# Shaping a minibinder against ribosomal protein bL9

The target was bacterial large ribosomal subunit protein bL9: MKVILIKQVDKLGVAGDVVDVASGYGRNFLIAKGLAQEATSDAIIQAQSSKQKKEKKKSDQEKKINKLKSALENQTILVRASSNKEGHLFGGVGPKEIAQAISKRKKINIDPKQIKLAHHFKALGIHEVVLQLSGDNKTKFTVDIQSSNE

The starting design was a 94-residue minibinder: SKRAERRFKRFARRLSRKLIRALRKIIKKYGFSRKQTRELMSIIKRSLRLTLRILLREWKKSGGKFSEKDVRDKLRIRERWFRAFFRRKKKKKQ

The predicted pose of the binder on its target:
């Protein structure tokens, strides 16, 4: 009998796969345990639609990552912040402020959590910033913090 | 006018090149590696390109009243920030 996997099953396949199995194994184990559903015509159509949606989402996410890397890698982002006359920032510049500057300058929204800073920046000038894209994928850029009271 | 704008751009670029040369000498004094030197010079050039665009915008906004002293003062401030950046970069390697 043919079944559509709901969850990954070792040596059989991943969620969304249509597989042909022995009738007893399919009914009494896979379907009964919620690991698969019967491969009716409607279920196959839904599985194909879901798979296409998932592939499109993955492709769209990869495009977003590449766009973000190309926009920021080895670039300099202007950040305006209040400072005293010696160049010390009153409130500091952290991930939130950098994300806002990127949105303003590049029209790209990022999650501040992707910006890896040990401490907020406390002074005007040039600072290096690392952005976490996905897993081990990182990009490095600089921020140029200038006084907003100019 | 277009002639005054070209003159301002020439002046600002000349001072920027002078600053780049001075900063390269400072990088040599700190003993950064060849790879680090290329990275630092790239950062300097990008930041100064941004600074020149901002200076030109301010010059236009003032109707051309932005003085040579104003340009020198802004680039002097930029030099201080680069020196501070080099010191931070060198400390992280220790």

The site lay mainly on the target's strands and adjoining loops, around N74 to R80, L124 to E128 and K140 to Q146. The binder met it with helix 2, carrying E39, I43, R46 and S47, and helix 3, carrying R78, W81, F82, F85, R88 and K89.

Every structure and every effect on binding described here came from computation, with nothing measured in an experiment. Each variant was made from and compared with the working design, the highest-ranked sequence up to that point. Substitutions always refer to the binder.

1. R46L, on helix 2, ranked far worse. The arginine had rested against target N74 and hydrogen-bonded to its backbone. Leucine has no side-chain group that can make such a bond, a likely reason the variant could not be placed reliably on the target.

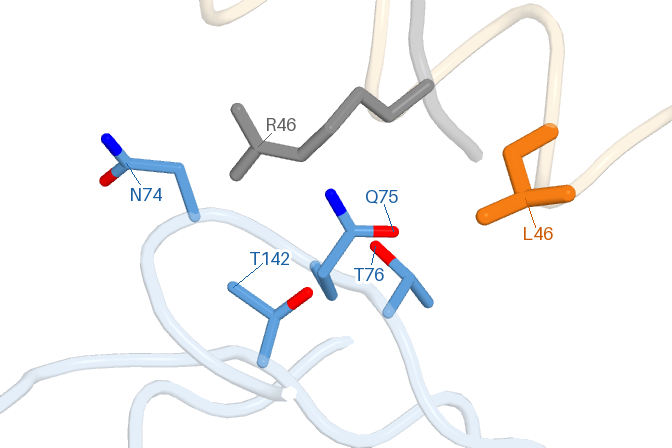
R46L near target N74, Q75, T76 and T142, with the old side chain gray, the new one orange and target residues blue. Throughout, dashed lines are the polar contacts of just the one model drawn; only those that persist from model to model count as bonds in the text.

2. S47V, one position along, left the ranking about level. Serine's hydrogen bond to target D144 gave way to a nonpolar contact between valine and target I126, while binder L50 settled against D144. The new packing may have offset the lost bond. The working design kept serine.

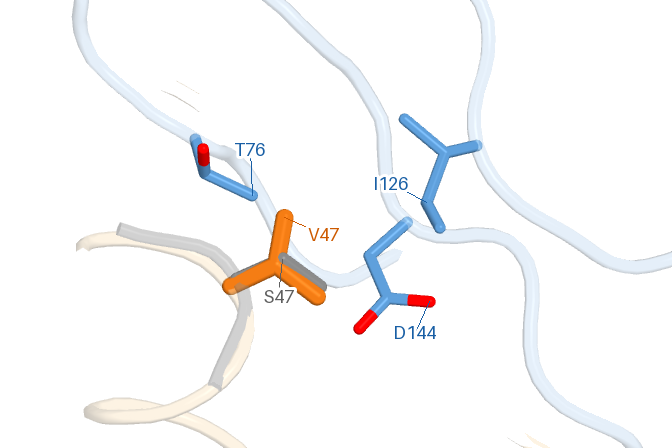
S47V beside target T76, I126 and D144.

3. E39N and F82V together ranked lower. On helix 2, E39 had formed a salt bridge with target K140, although it also sat near the like charge of target E128. On helix 3, F82 had lain against target I126. Losing the charge or shrinking the hydrophobic side chain could each have hurt, and no dependable pose emerged to say which.

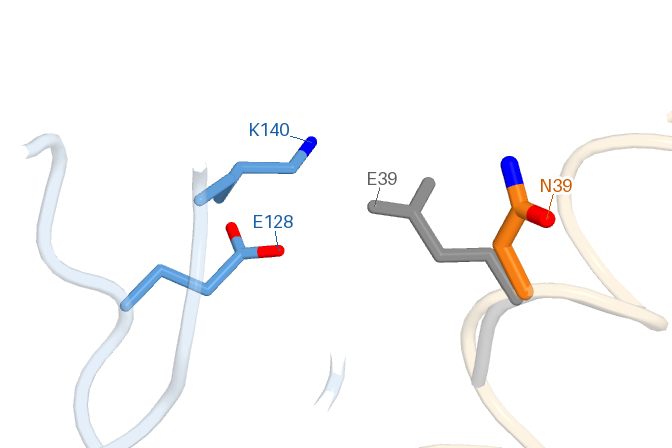
E39N near target E128 and K140, with the variant overlaid on the earlier design's pose.

4. With R88L, on helix 3, the design ranked much lower. Arginine had hydrogen-bonded to target H127 and the backbone of target I126. Leucine could do neither, and the binder's placement became uncertain, suggesting that this polar attachment helped position the helix.

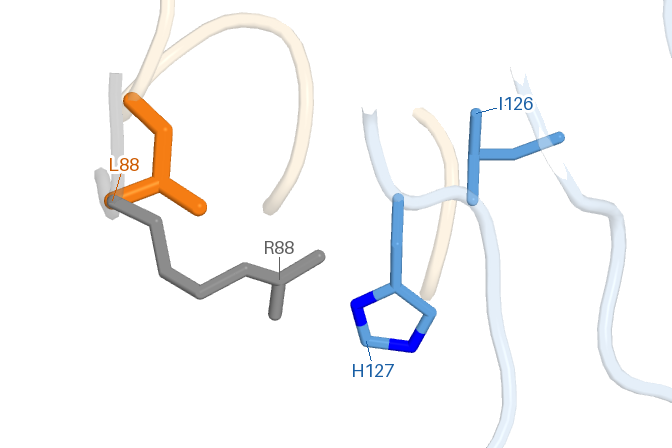
R88L next to target I126 and H127.

5. Pairing L50V with R88L also ranked far worse. L50, on helix 2, had only grazed target T76, L78 and D144. The variant had no reliable pose, but R88L had done the same alone, so little could be learned about valine.

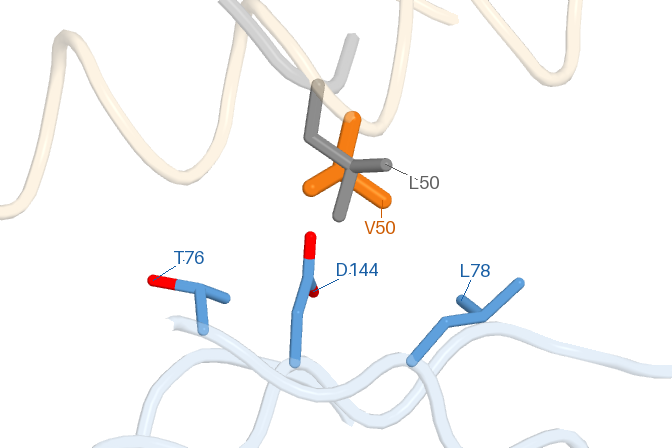
L50V facing target T76, L78 and D144.

6. S47E ranked far below the working design. It replaced a small hydrogen-bond partner of target D144 with a longer, negatively charged side chain. Repulsion and crowding were plausible causes, though the modelled complex was too uncertain to confirm either.

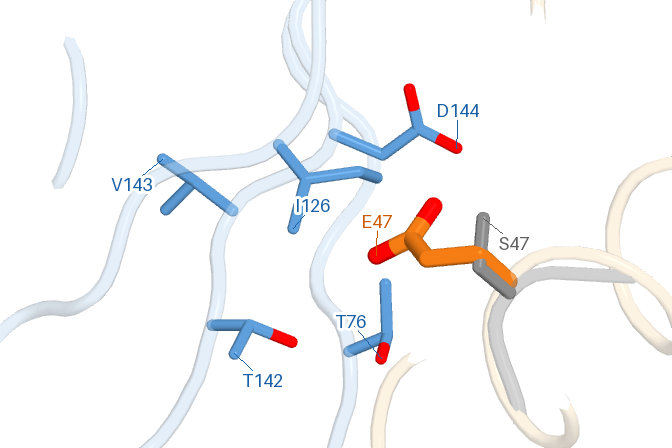
S47E among target T76, I126, T142, V143 and D144, with the variant overlaid on the earlier design's pose.

7. R46Q ranked far higher and became the working design. Glutamine kept the hydrogen bond to the backbone of target N74, added one to the backbone of T76, and lay against Q75 and T76. Its amide can both donate and accept hydrogen bonds, which probably suited this exposed backbone better than arginine or leucine did. Elsewhere, binder T51 gained a hydrogen bond to target Q146, and binder E39 no longer sat close to target E128.

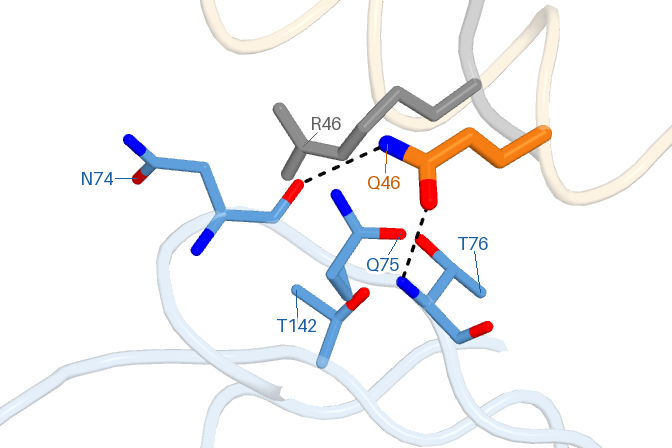
R46Q alongside target N74, Q75, T76 and T142.

8. The helix 2 pair E39M and I43R ranked much worse. By now E39 only brushed target K140, whereas I43 sat against target T142. A long, charged arginine may have fitted that spot poorly, but there was no trustworthy pose, and methionine's share could not be separated.

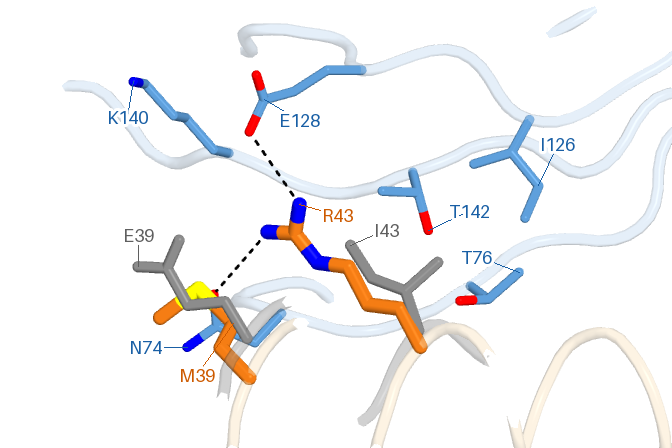
I43R and E39M with target N74, T76, I126, E128, K140 and T142.

9. S47G with R88Y ranked far lower. Glycine gave up the hydrogen bond to target D144 and hardly reached it. Tyrosine leaned on target E128 in place of arginine's bond to the target I126 backbone, and binder T51 lost its bond to target Q146. A new salt bridge from binder K92 to E128 apparently could not make up for these losses.

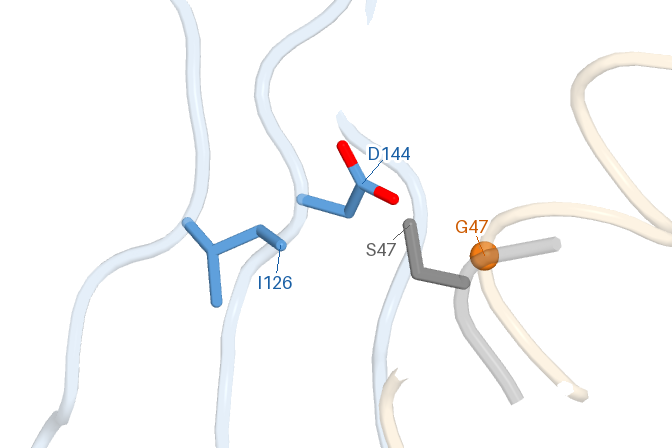
S47G near target I126 and D144.

10. F85T, on helix 3, ranked far worse. The phenylalanine ring had covered target I126 and E128. Threonine is much smaller and more polar, so it presumably left that surface uncovered, and the binder no longer had a well-defined position.

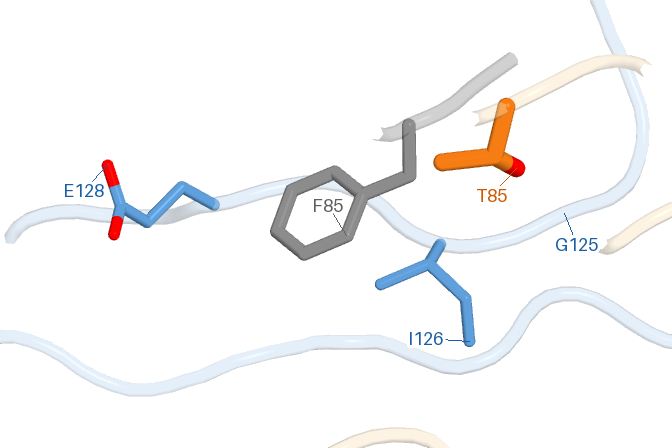
F85T opposite target G125, I126 and E128.

11. Combining F82N, K89I and K92R on helix 3 gave a variant that ranked worse. Asparagine kept little of phenylalanine's contact with target I126. Isoleucine still touched target E128 and removed a positive charge near target K140, but the salt bridge to E128 passed to R92, a position previously without steady contact. On helix 2, I43 and S47 reached target I126 and I54 reached target Q146, while Q46 slipped off target Q75. No single substitution could be blamed.

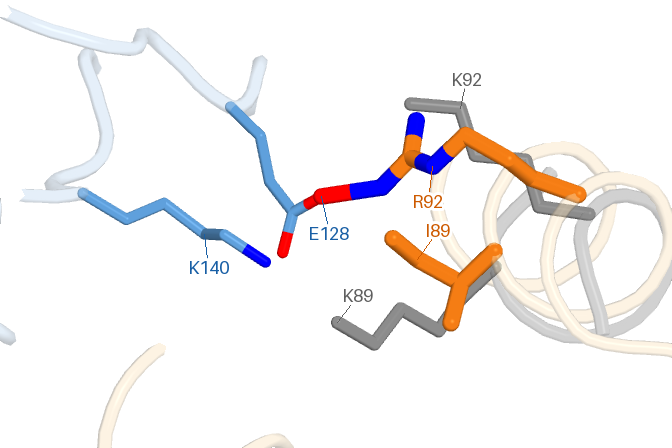
K89I and K92R by target E128 and K140.

12. Q46H, I54D and K89I together ranked much lower. They replaced the glutamine bonded to the target backbone, put a charge where helix 2 had met hydrophobic target L78, and removed the lysine paired with target E128. Any of these might explain why no convincing complex was modelled.

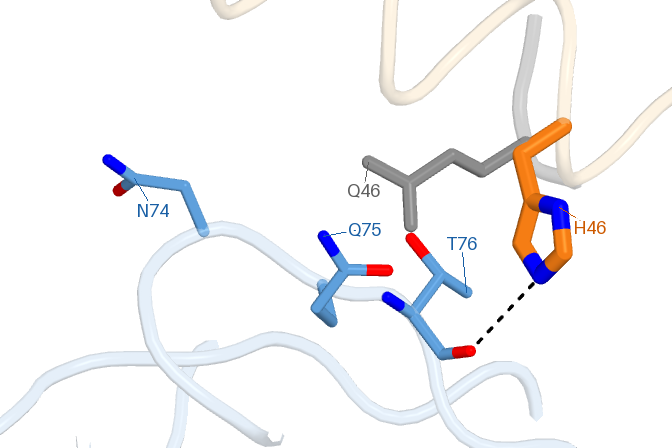
Q46H beside target N74, Q75 and T76.

13. A variant carrying I54Q, F85I and K89Y ranked far worse. It gave up the isoleucine against target L78, the ring over target I126 and E128, and the lysine's salt bridge to E128. Its pose was unreliable. The result was consistent with F85T, but did not isolate position 85.

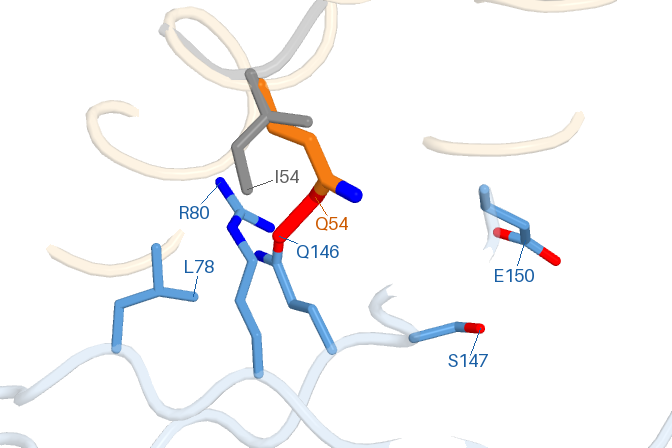
I54Q near target L78, R80, Q146, S147 and E150.

14. With I43Y, T51H and K89H, the design ranked far lower. Rings replaced the isoleucine against target T142, the threonine bonded to target Q146 and the lysine paired with target E128. Their bulk may have disturbed the fit, though without a credible pose this remained a guess.

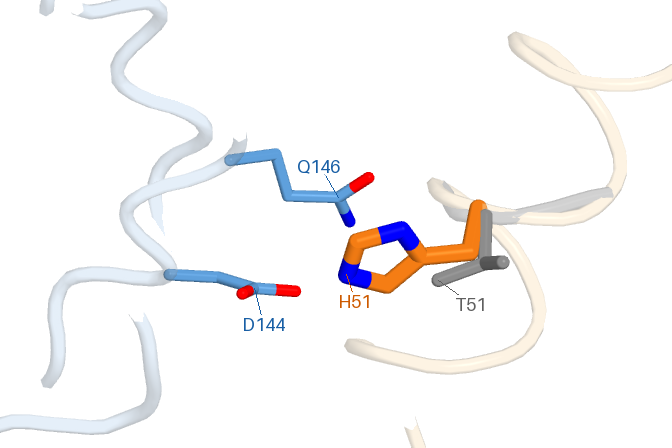
T51H near target D144 and Q146, with the variant overlaid on the earlier design's pose.

15. R88S ranked worse. Arginine had reached the backbone of target I126, whereas serine made no lasting contact with the target. Taken with the leucine and tyrosine variants, this suggested that the position needed both length and a suitably placed hydrogen-bond donor.

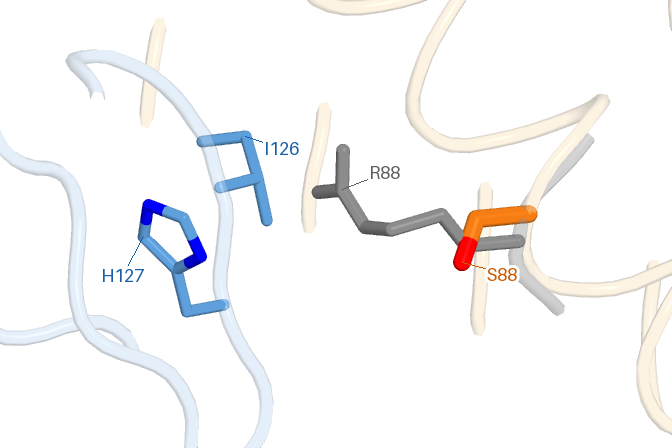
R88S facing target I126 and H127.

16. I43T and L50D, both on helix 2, ranked better and were carried into the working design. Threonine, branched like isoleucine, preserved the contact with target T142. Aspartate stayed against target L78, as leucine had by this stage, and added a salt bridge to R105 on a target helix. That charge pair was the likeliest source of the gain, although neither substitution was tested alone.

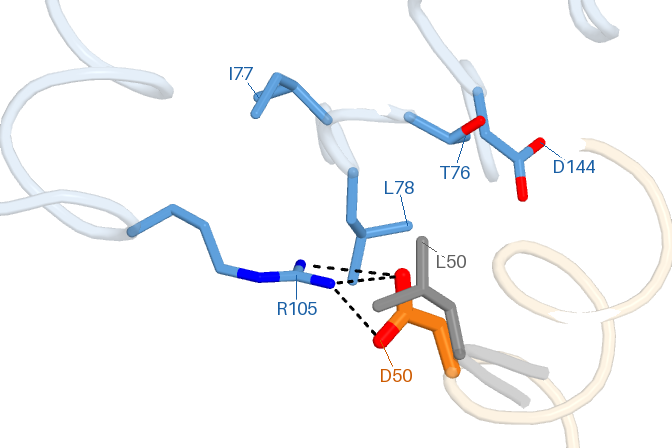
L50D among target T76, I77, L78, R105 and D144.

17. W59F, on helix 2, ranked about the same. Neither aromatic side chain made steady contact with the target, which fitted the lack of an effect. Tryptophan stayed.

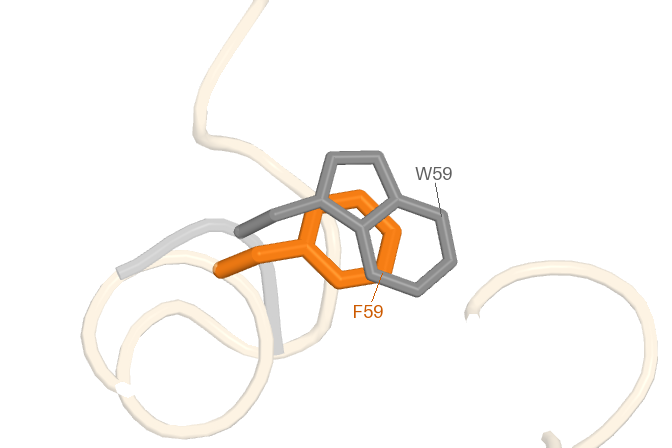
W59F, with no target residue close enough to be drawn.

18. K74R, I77R and W81Q, all on helix 3, ranked higher and were kept. R74 retained lysine's salt bridge to target E150 and also lay against it, while R77 brought a previously uninvolved position into a salt bridge with the same glutamate. Q81 touched target L124 and G125, as tryptophan had. Binder T43 also gained contact with target I126, and binder I54 with target Q146. Closer pairing with E150 may have driven the gain, but the credit belonged to the set.

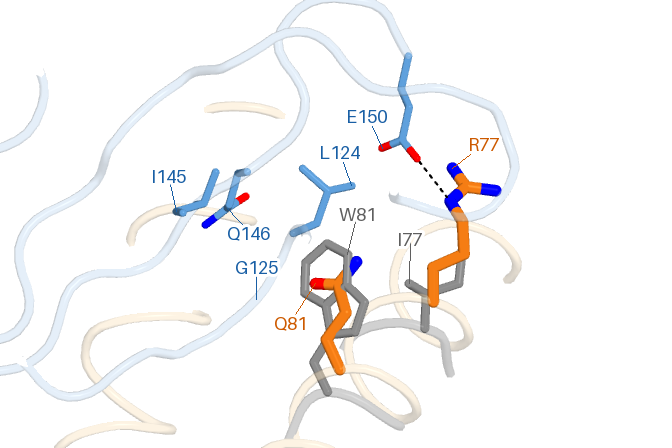
W81Q and I77R with target L124, G125, I145, Q146 and E150.

That variant was the best overall. It carried I43T, R46Q, L50D, K74R, I77R and W81Q, ranked far higher than the start, and had a confidently predicted interface.

The final sequence was: SKRAERRFKRFARRLSRKLIRALRKIIKKYGFSRKQTRELMSTIKQSLRDTLRILLREWKKSGGKFSEKDVRDRLRRRERQFRAFFRRKKKKKQ

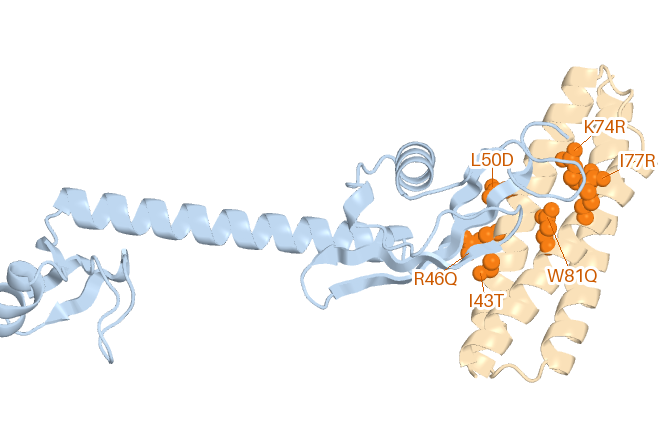
The final complex, with the target pale blue, the binder pale orange and side chains that differ from the start as orange spheres.

On helix 2, the predictions favored polar side chains matched to their partners. The clearest case was glutamine at 46, bonding to the backbone of target N74 and T76. Position 47 suited a small residue, either serine for target D144 or valine for target I126. The final design also placed T43 against target T142, D50 by target R105, T51 by target Q146 and I54 against target L78, although those positions were only changed in combinations.

On helix 3, the predictions favored a large hydrophobic ring at 85 over target I126 and E128, with F82 alongside and arginine at 88 reaching the I126 backbone. Positive side chains met the target's acids: R74 and R77 at E150, R78 at D144 and K89 at E128. Position 81 did not need to be aromatic in that setting.

The predictions argued against leucine at 46, glutamate at 47, threonine at 85 and replacing the arginine at 88. With less certainty, they also discouraged bulky residues at 43 and 51 and polar ones at 54 and 82.